Designing a nanobody against ribosomal protein uL29

The nanobody covers a mostly helical surface of large ribosomal subunit protein uL29, where charged and polar side chains lie among small nonpolar ones. All structures and binding effects described here are predictions, and none has been measured.

Target sequence: MTVLHVQEIRDMTPAEREAELDDLKTELLNARAVQAAGGAPENPGRIKELRKAIARIKTIQGEEGDLQENE

Starting nanobody: QVQLQESGGGLVQAGGSLTLSCAVSGLTDSNNILGWFRQAPGKEREFVAAIVTGDGNTYYTDSVKGRFTISRDNAKNTVFLQMNSLKPEDTAVYYCAADTIVVSDSSGYFVEYWYWGQGTQVTVSS

Here is the predicted structure of the unmutated complex.
């Protein structure tokens, strides 16, 4: 997963931002599952970047008014 | 809110099989970890198996690999643990569990923690 810049996120549609958010969550959840199973954990730096990217998208969703996407 | 209800526990002879089920409700995000932990008398709760619902990837603790299989119903929030070739060491209370990254609270979207069912007893006798 490449690092997303703020401008790239702002250029997305609401649906694209939600899809990217879901992809990042899936990656983070897989990393958490590996750790729970006692396997080699994901790079801590990558974990921090995933959390930052998720937060960035959520912030921009709020700024762009992506509310009410699930009807 | 989030509710996890286990079923299918019981007494089984060593070498036998048992299927656990867990009905999950109240999760607001469709992308989660669903899984199973267990706690034997005098031991800490330990991870058994999990499935990441976003991509279907599965994970197992080493001691159950090849014997236990986690799966879920395609249409519903039900997760299963098929336990084969059971050993007395598998005796424990089995807890259904869910993990989510996004939980509604006043602090935002970074709440990451496991939700737990009440547990179902599995006893493997020799």

Numbering is sequential along each chain, with no antibody scheme. Mutated residues belong to the binder, and the residues they contact belong to the target. Each step mutates the best design so far, called the reference, and is compared with it.

1. Problem: Binder Asp99 forms a salt bridge with target Arg32, and Phe110 packs on Arg51 and Ile54. What do D99Y and F110V do? Solution: The modelled interaction gets stronger, making this the reference. Tyr99 hydrogen-bonds to Arg32 and packs against it and Leu29. Val110 keeps the old contacts, adding Ala55 and a backbone hydrogen bond to Arg51. Broader packing may outweigh the lost salt bridge, though neither mutation is isolated.

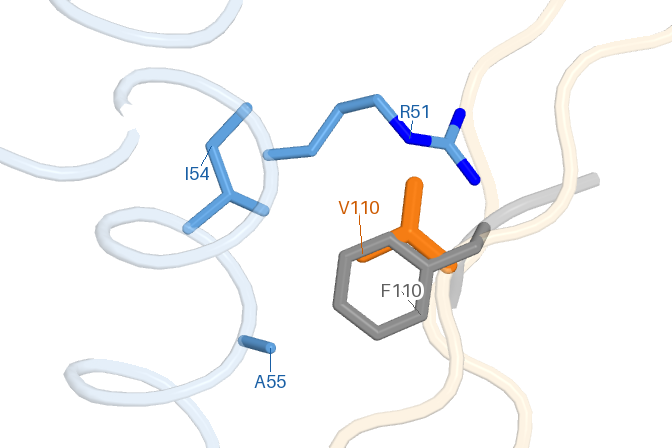
F110V beside target Arg51, Ile54 and Ala55, with the old side chain gray, the new one orange and target residues blue. Each close-up shows one of several predicted models, with close polar atoms joined by dashes; the discussion ignores those that don't recur across predictions.

2. Problem: Asn31 hydrogen-bonds to target Asp22 and Thr26, while Asn32 grazes Leu29. How do N31Y and N32W fare? Solution: They are predicted to be strongly deleterious. Tyr31 packs on Asp22 and Leu29 without those bonds, and Trp32 gains nothing. The lost polar contacts probably matter, despite a new salt bridge from binder Asp105 to Lys58.

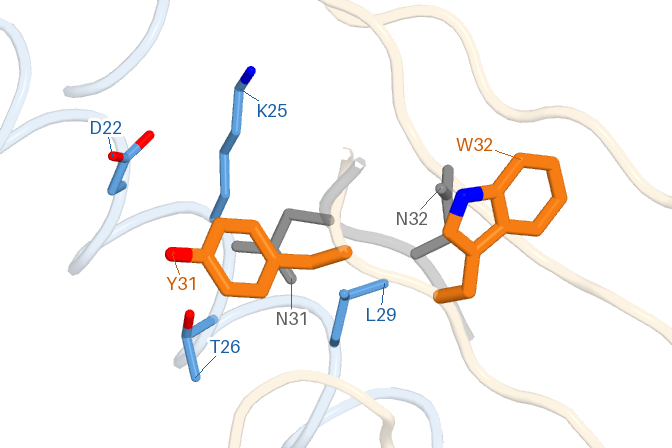
N31Y and N32W near target Asp22, Lys25, Thr26 and Leu29.

3. Problem: Val52 and Asn57 meet target Asn30, Val52 and Ile101 cover Leu29, and Val110 sits against Arg51. What follows from V52Q, N57H, I101K and V110W? Solution: The variant underperforms badly in silico, with no reliable placement on the target. Polar groups over Leu29, or a bulky ring by Arg51, could be responsible.

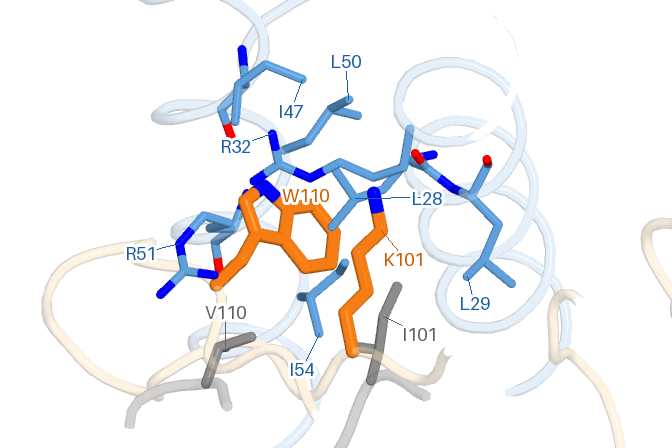
V110W and I101K overlaid on the reference pose, near target Leu28, Leu29, Arg32, Arg51 and Ile54.

4. Problem: Asp29 pairs with target Lys25, Asp55 bonds to Asn30, and Ile33 and Tyr99 both cover Leu29 and Arg32. What about D29V, I33A, D55N and Y99F? Solution: The modelled interaction gets much weaker. The binder shifts, Val29 and Asn55 lose steady contact, Ala33 hardly reaches the target, and Phe99 cannot hydrogen-bond to Arg32. Thinner central packing may contribute.

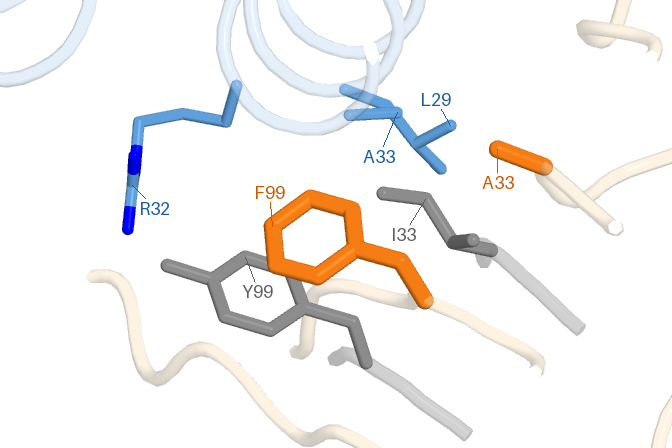
Y99F and I33A beside target Leu29, Arg32 and Ala33.

5. Problem: Asp29 pairs with target Lys25, Asn32 grazes Leu29, Tyr59 bonds to Asn30, and Glu112 bridges Arg32 and Arg51. How does the set D29Y, N32Y, Y59L and E112R compare? Solution: It is predicted to be highly deleterious, and no dependable pose emerges. Repulsion between Arg112 and the two target arginines is one plausible cause.

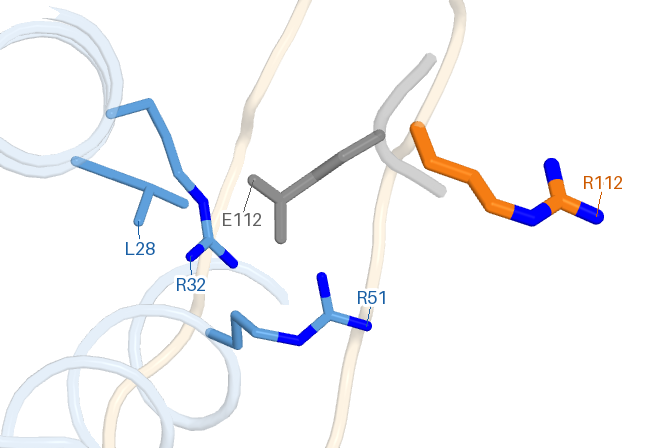
E112R overlaid on the reference pose, near target Leu28, Arg32 and Arg51.

6. Problem: Asn32 brushes target Leu29, while Tyr99 packs on it and bonds to Arg32. What do N32V and Y99D do? Solution: The pair underperforms in silico. Asp99 restores the salt bridge but gives up the ring's packing, and binder Val110 loses its backbone bond to Arg51. Val32 remains marginal, so the missing tyrosine is the likelier cause.

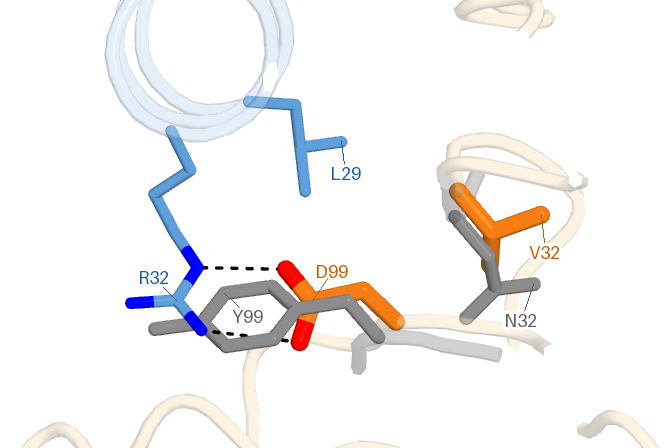
Y99D and N32V beside target Leu29 and Arg32.

7. Problem: Val52 packs on target Leu29 and Asn30, and Asp55 touches Thr26 and bonds to Asn30. What follows from V52S and D55H? Solution: The modelled interaction gets far weaker. Ser52 scarcely reaches Asn30, His55 keeps only Thr26, and the binder shifts, losing the bond from its Asn57 to Asn30. Several neighboring supports seem to go together.

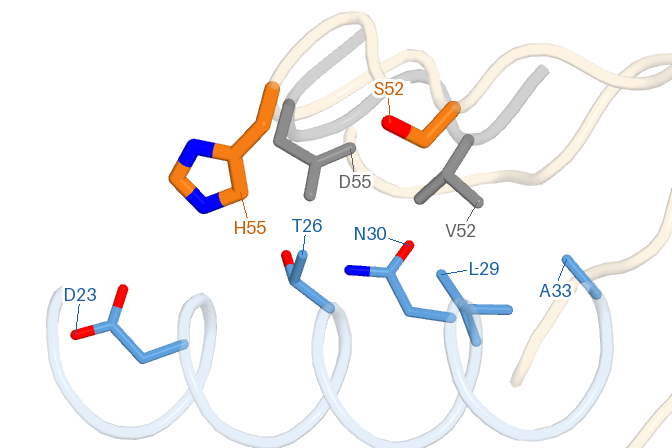
D55H and V52S near target Asp23, Thr26, Leu29, Asn30 and Ala33.

8. Problem: Gly54 skims target Thr26, and Ser106 has no steady partner. How do G54K and S106G fare? Solution: The predicted effect is neutral, so the reference stands. Lys54 packs on Thr26 and forms a salt bridge with Asp22, while Gly106 stays free. An exposed ion pair may barely repay the cost of displacing water.

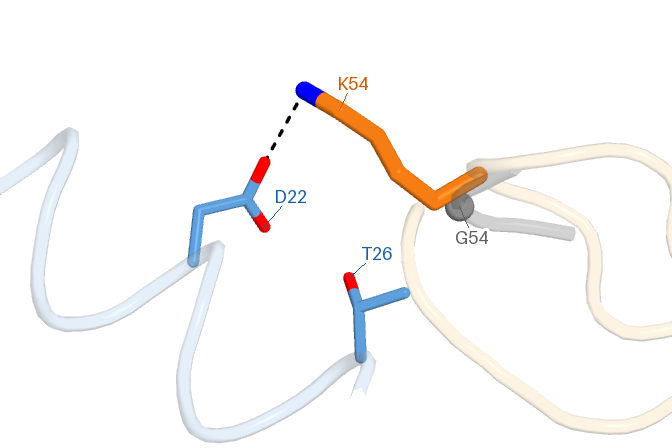
G54K beside target Asp22 and Thr26.

9. Problem: Asn32 grazes target Leu29, Asp55 bonds to Asn30, and Asp105 and Ser107 lack steady contacts. What about N32V, D55N, D105P and S107T? Solution: The modelled interaction is about unchanged, and the set is dropped. Asn55 keeps its packing on Thr26 but loses the Asn30 bond, and the others remain peripheral. That single bond appears dispensable here.

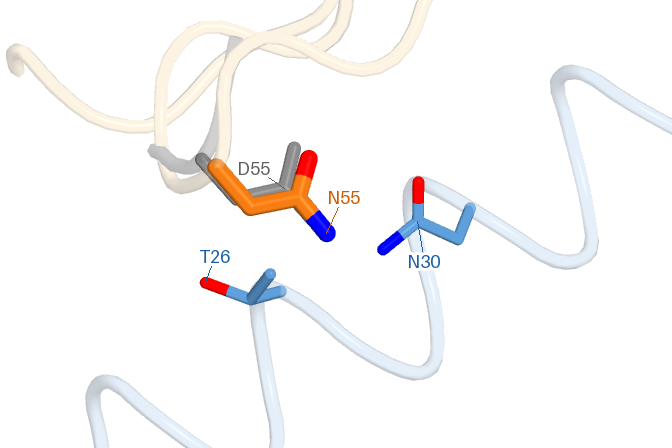
D55N beside target Thr26 and Asn30.

10. Problem: Asp55 contacts target Thr26 and Asn30, and Gly108 skims Ala55 and Thr59. What do D55S and G108L do? Solution: They are predicted to be neutral and are not kept. Ser55 still bonds to Asn30, and Leu108 packs on Thr59, but binder Asn57 and Val110 each lose a contact. Gains and losses may cancel.

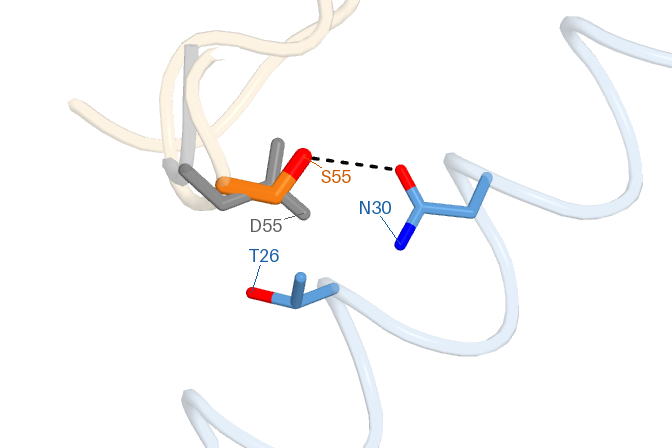
D55S beside target Thr26 and Asn30.

11. Problem: Asn32 brushes target Leu29, and Tyr109 has no steady partner. How does N32V with Y109D compare? Solution: It outperforms in silico and becomes the reference. Neither residue gains a contact. Binder Asn31 bonds to the Asp22 backbone, but it also does so in neutral steps, leaving the gain unexplained.

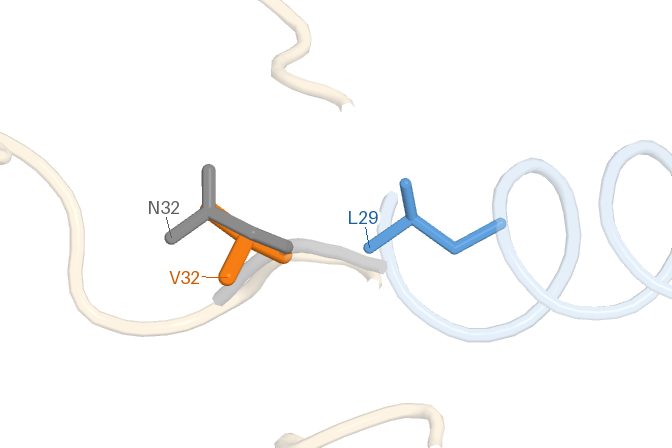
N32V beside target Leu29.

12. Problem: Ile33 and Val52 cover target Leu29, Tyr59 contacts Asn30, Ala33 and Val34, and Val103 touches Lys58. What follows from I33M, V52Q, Y59V and V103Q? Solution: A large loss is predicted, with no trustworthy pose. Reshaping three side chains over one helix may spoil the fit. V52Q also features in step 3, but never alone.

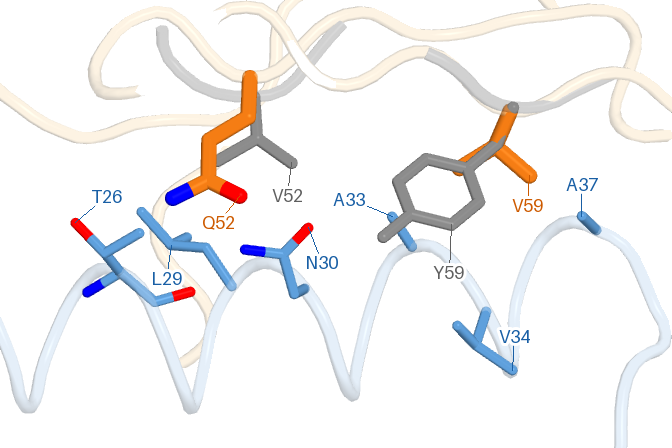
Y59V and V52Q overlaid on the reference pose, near target Leu29, Asn30, Ala33 and Val34.

13. Problem: Asp29 pairs with target Lys25, Asn31 bonds to Asp22 and Thr26, and Ser30 and Tyr113 lack steady partners. What about D29V, S30K, N31E and Y113G? Solution: The set is predicted to be beneficial and becomes the reference. Lys30 forms salt bridges with Glu18 and Asp22. Glu31 keeps the Thr26 bond and packs on Lys25, though it lies near the like-charged Asp22. Val29 and Gly113 make no steady contact, while binder Thr28 and Val102 reach Asn70 and Glu71. These additions plausibly outweigh the lost Lys25 bridge.

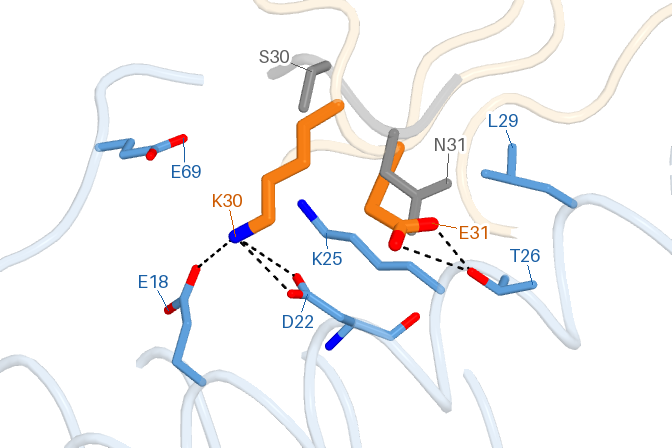
N31E and S30K near target Glu18, Asp22, Lys25 and Thr26.

14. Problem: Glu31 bonds to target Thr26, Asp55 and Asn57 bond to Asn30, and Glu112 bridges Arg32 and Arg51. How do E31N, D55N, N57G and E112D fare? Solution: The modelled interaction gets much weaker. Asp112 keeps both salt bridges, but Asn31 only packs on Lys25, and Asn55 and Gly57 disengage. Losing several hydrogen bonds, along with the contacts to Asn70 and Glu71, probably explains the drop.

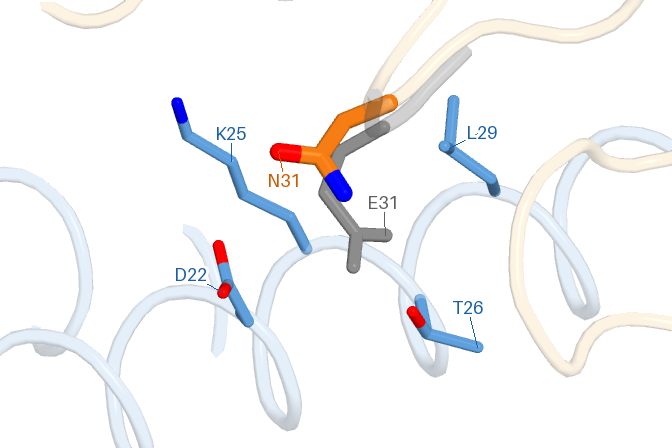
E31N near target Asp22, Lys25, Thr26 and Leu29.

15. Problem: Gly54 skims target Thr26, Tyr99 and Glu112 engage Arg32, and Ile101 covers Leu28 and Leu29. What do G54T, Y99F, I101G and E112R do? Solution: The variant underperforms severely in silico and cannot be placed reliably. Glycine removes nonpolar packing and arginine reverses a complementary charge, and either might suffice.

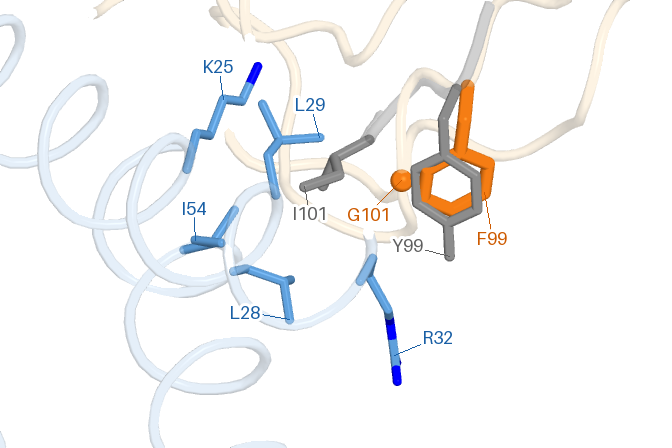
I101G and Y99F overlaid on the reference pose, near target Lys25, Leu28, Leu29 and Arg32.

16. Problem: Val32 grazes target Leu29, Tyr59 bonds to Asn30, Tyr99 bonds to Arg32, and Val102 touches Glu71. What follows from V32L, Y59F, Y99R and V102P? Solution: They are predicted to be strongly deleterious. Leu32 stays marginal, Phe59 loses the hydrogen bond, Arg99 meets the like-charged Arg32, and Pro102 leaves Glu71. Repulsion and lost bonds may drive the accompanying shift in pose.

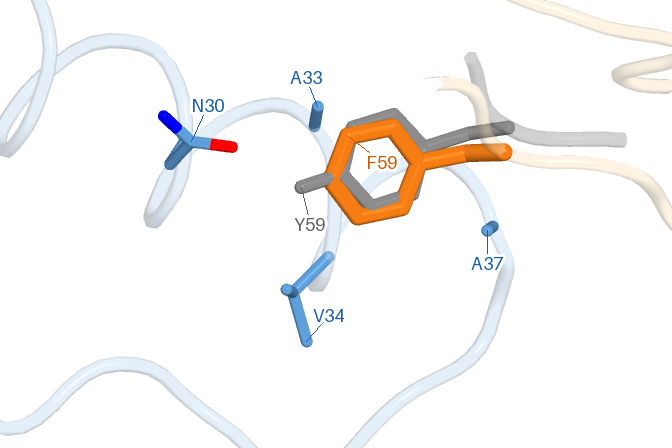
Y59F near target Asn30, Ala33, Val34 and Ala37.

17. Problem: Glu31 bonds to target Thr26 close to Asp22, and Val110 packs on Arg51 and Ala55. How do E31H and V110Q compare? Solution: The modelled interaction gets far weaker. His31 trades the Thr26 bond for one to Asp22, Gln110 hardly reaches Arg51, and contacts with Asn70 and Glu71 disappear. Relieving the like-charge pairing apparently does not offset these losses.

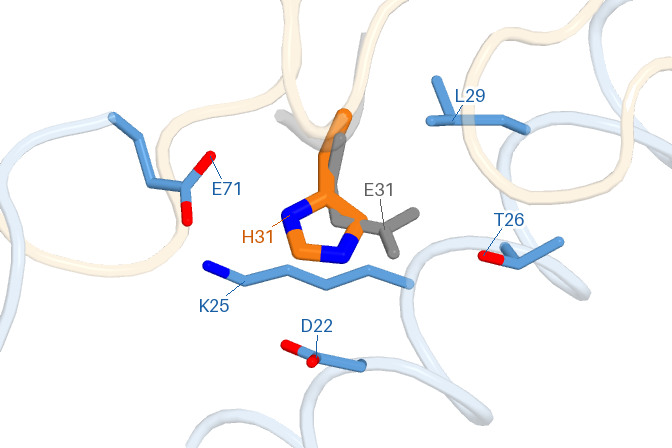
E31H near target Asp22, Lys25, Thr26 and Glu71.

The best design comes from step 13 and carries the mutations of steps 1, 11 and 13. It far outperforms the start in silico, with a confidently predicted interface.

Final nanobody: QVQLQESGGGLVQAGGSLTLSCAVSGLTVKEVILGWFRQAPGKEREFVAAIVTGDGNTYYTDSVKGRFTISRDNAKNTVFLQMNSLKPEDTAVYYCAAYTIVVSDSSGDVVEGWYWGQGTQVTVSS

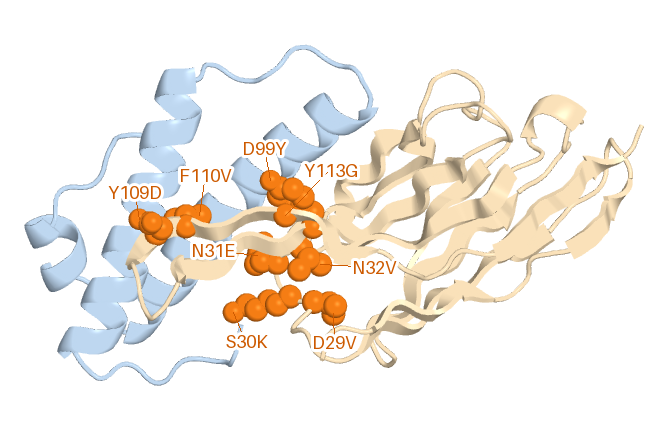
The final complex, with the target pale blue, the binder pale orange and side chains that differ from the start as orange spheres.

The predictions favor nonpolar cover of the target helix around Leu29, supplied by binder Ile33, Val52, Tyr99 and Ile101, with framework Phe47 on target Ala36 and Ala37. Target Arg32 and Arg51 suit an acid at binder position 112, flanked by tyrosine at 99 and a compact valine at 110. Target Asn30 takes hydrogen bonds from binder positions 55, 57 and 59, with some latitude at 55. The best design also offers Lys30 to target Glu18 and Asp22, and Glu31 to Thr26.

The predictions disfavor positive charge facing the target arginines, small or polar replacements over Leu29, and losing several hydrogen bonds at once. Because every step combines mutations, these preferences for single positions remain inferences.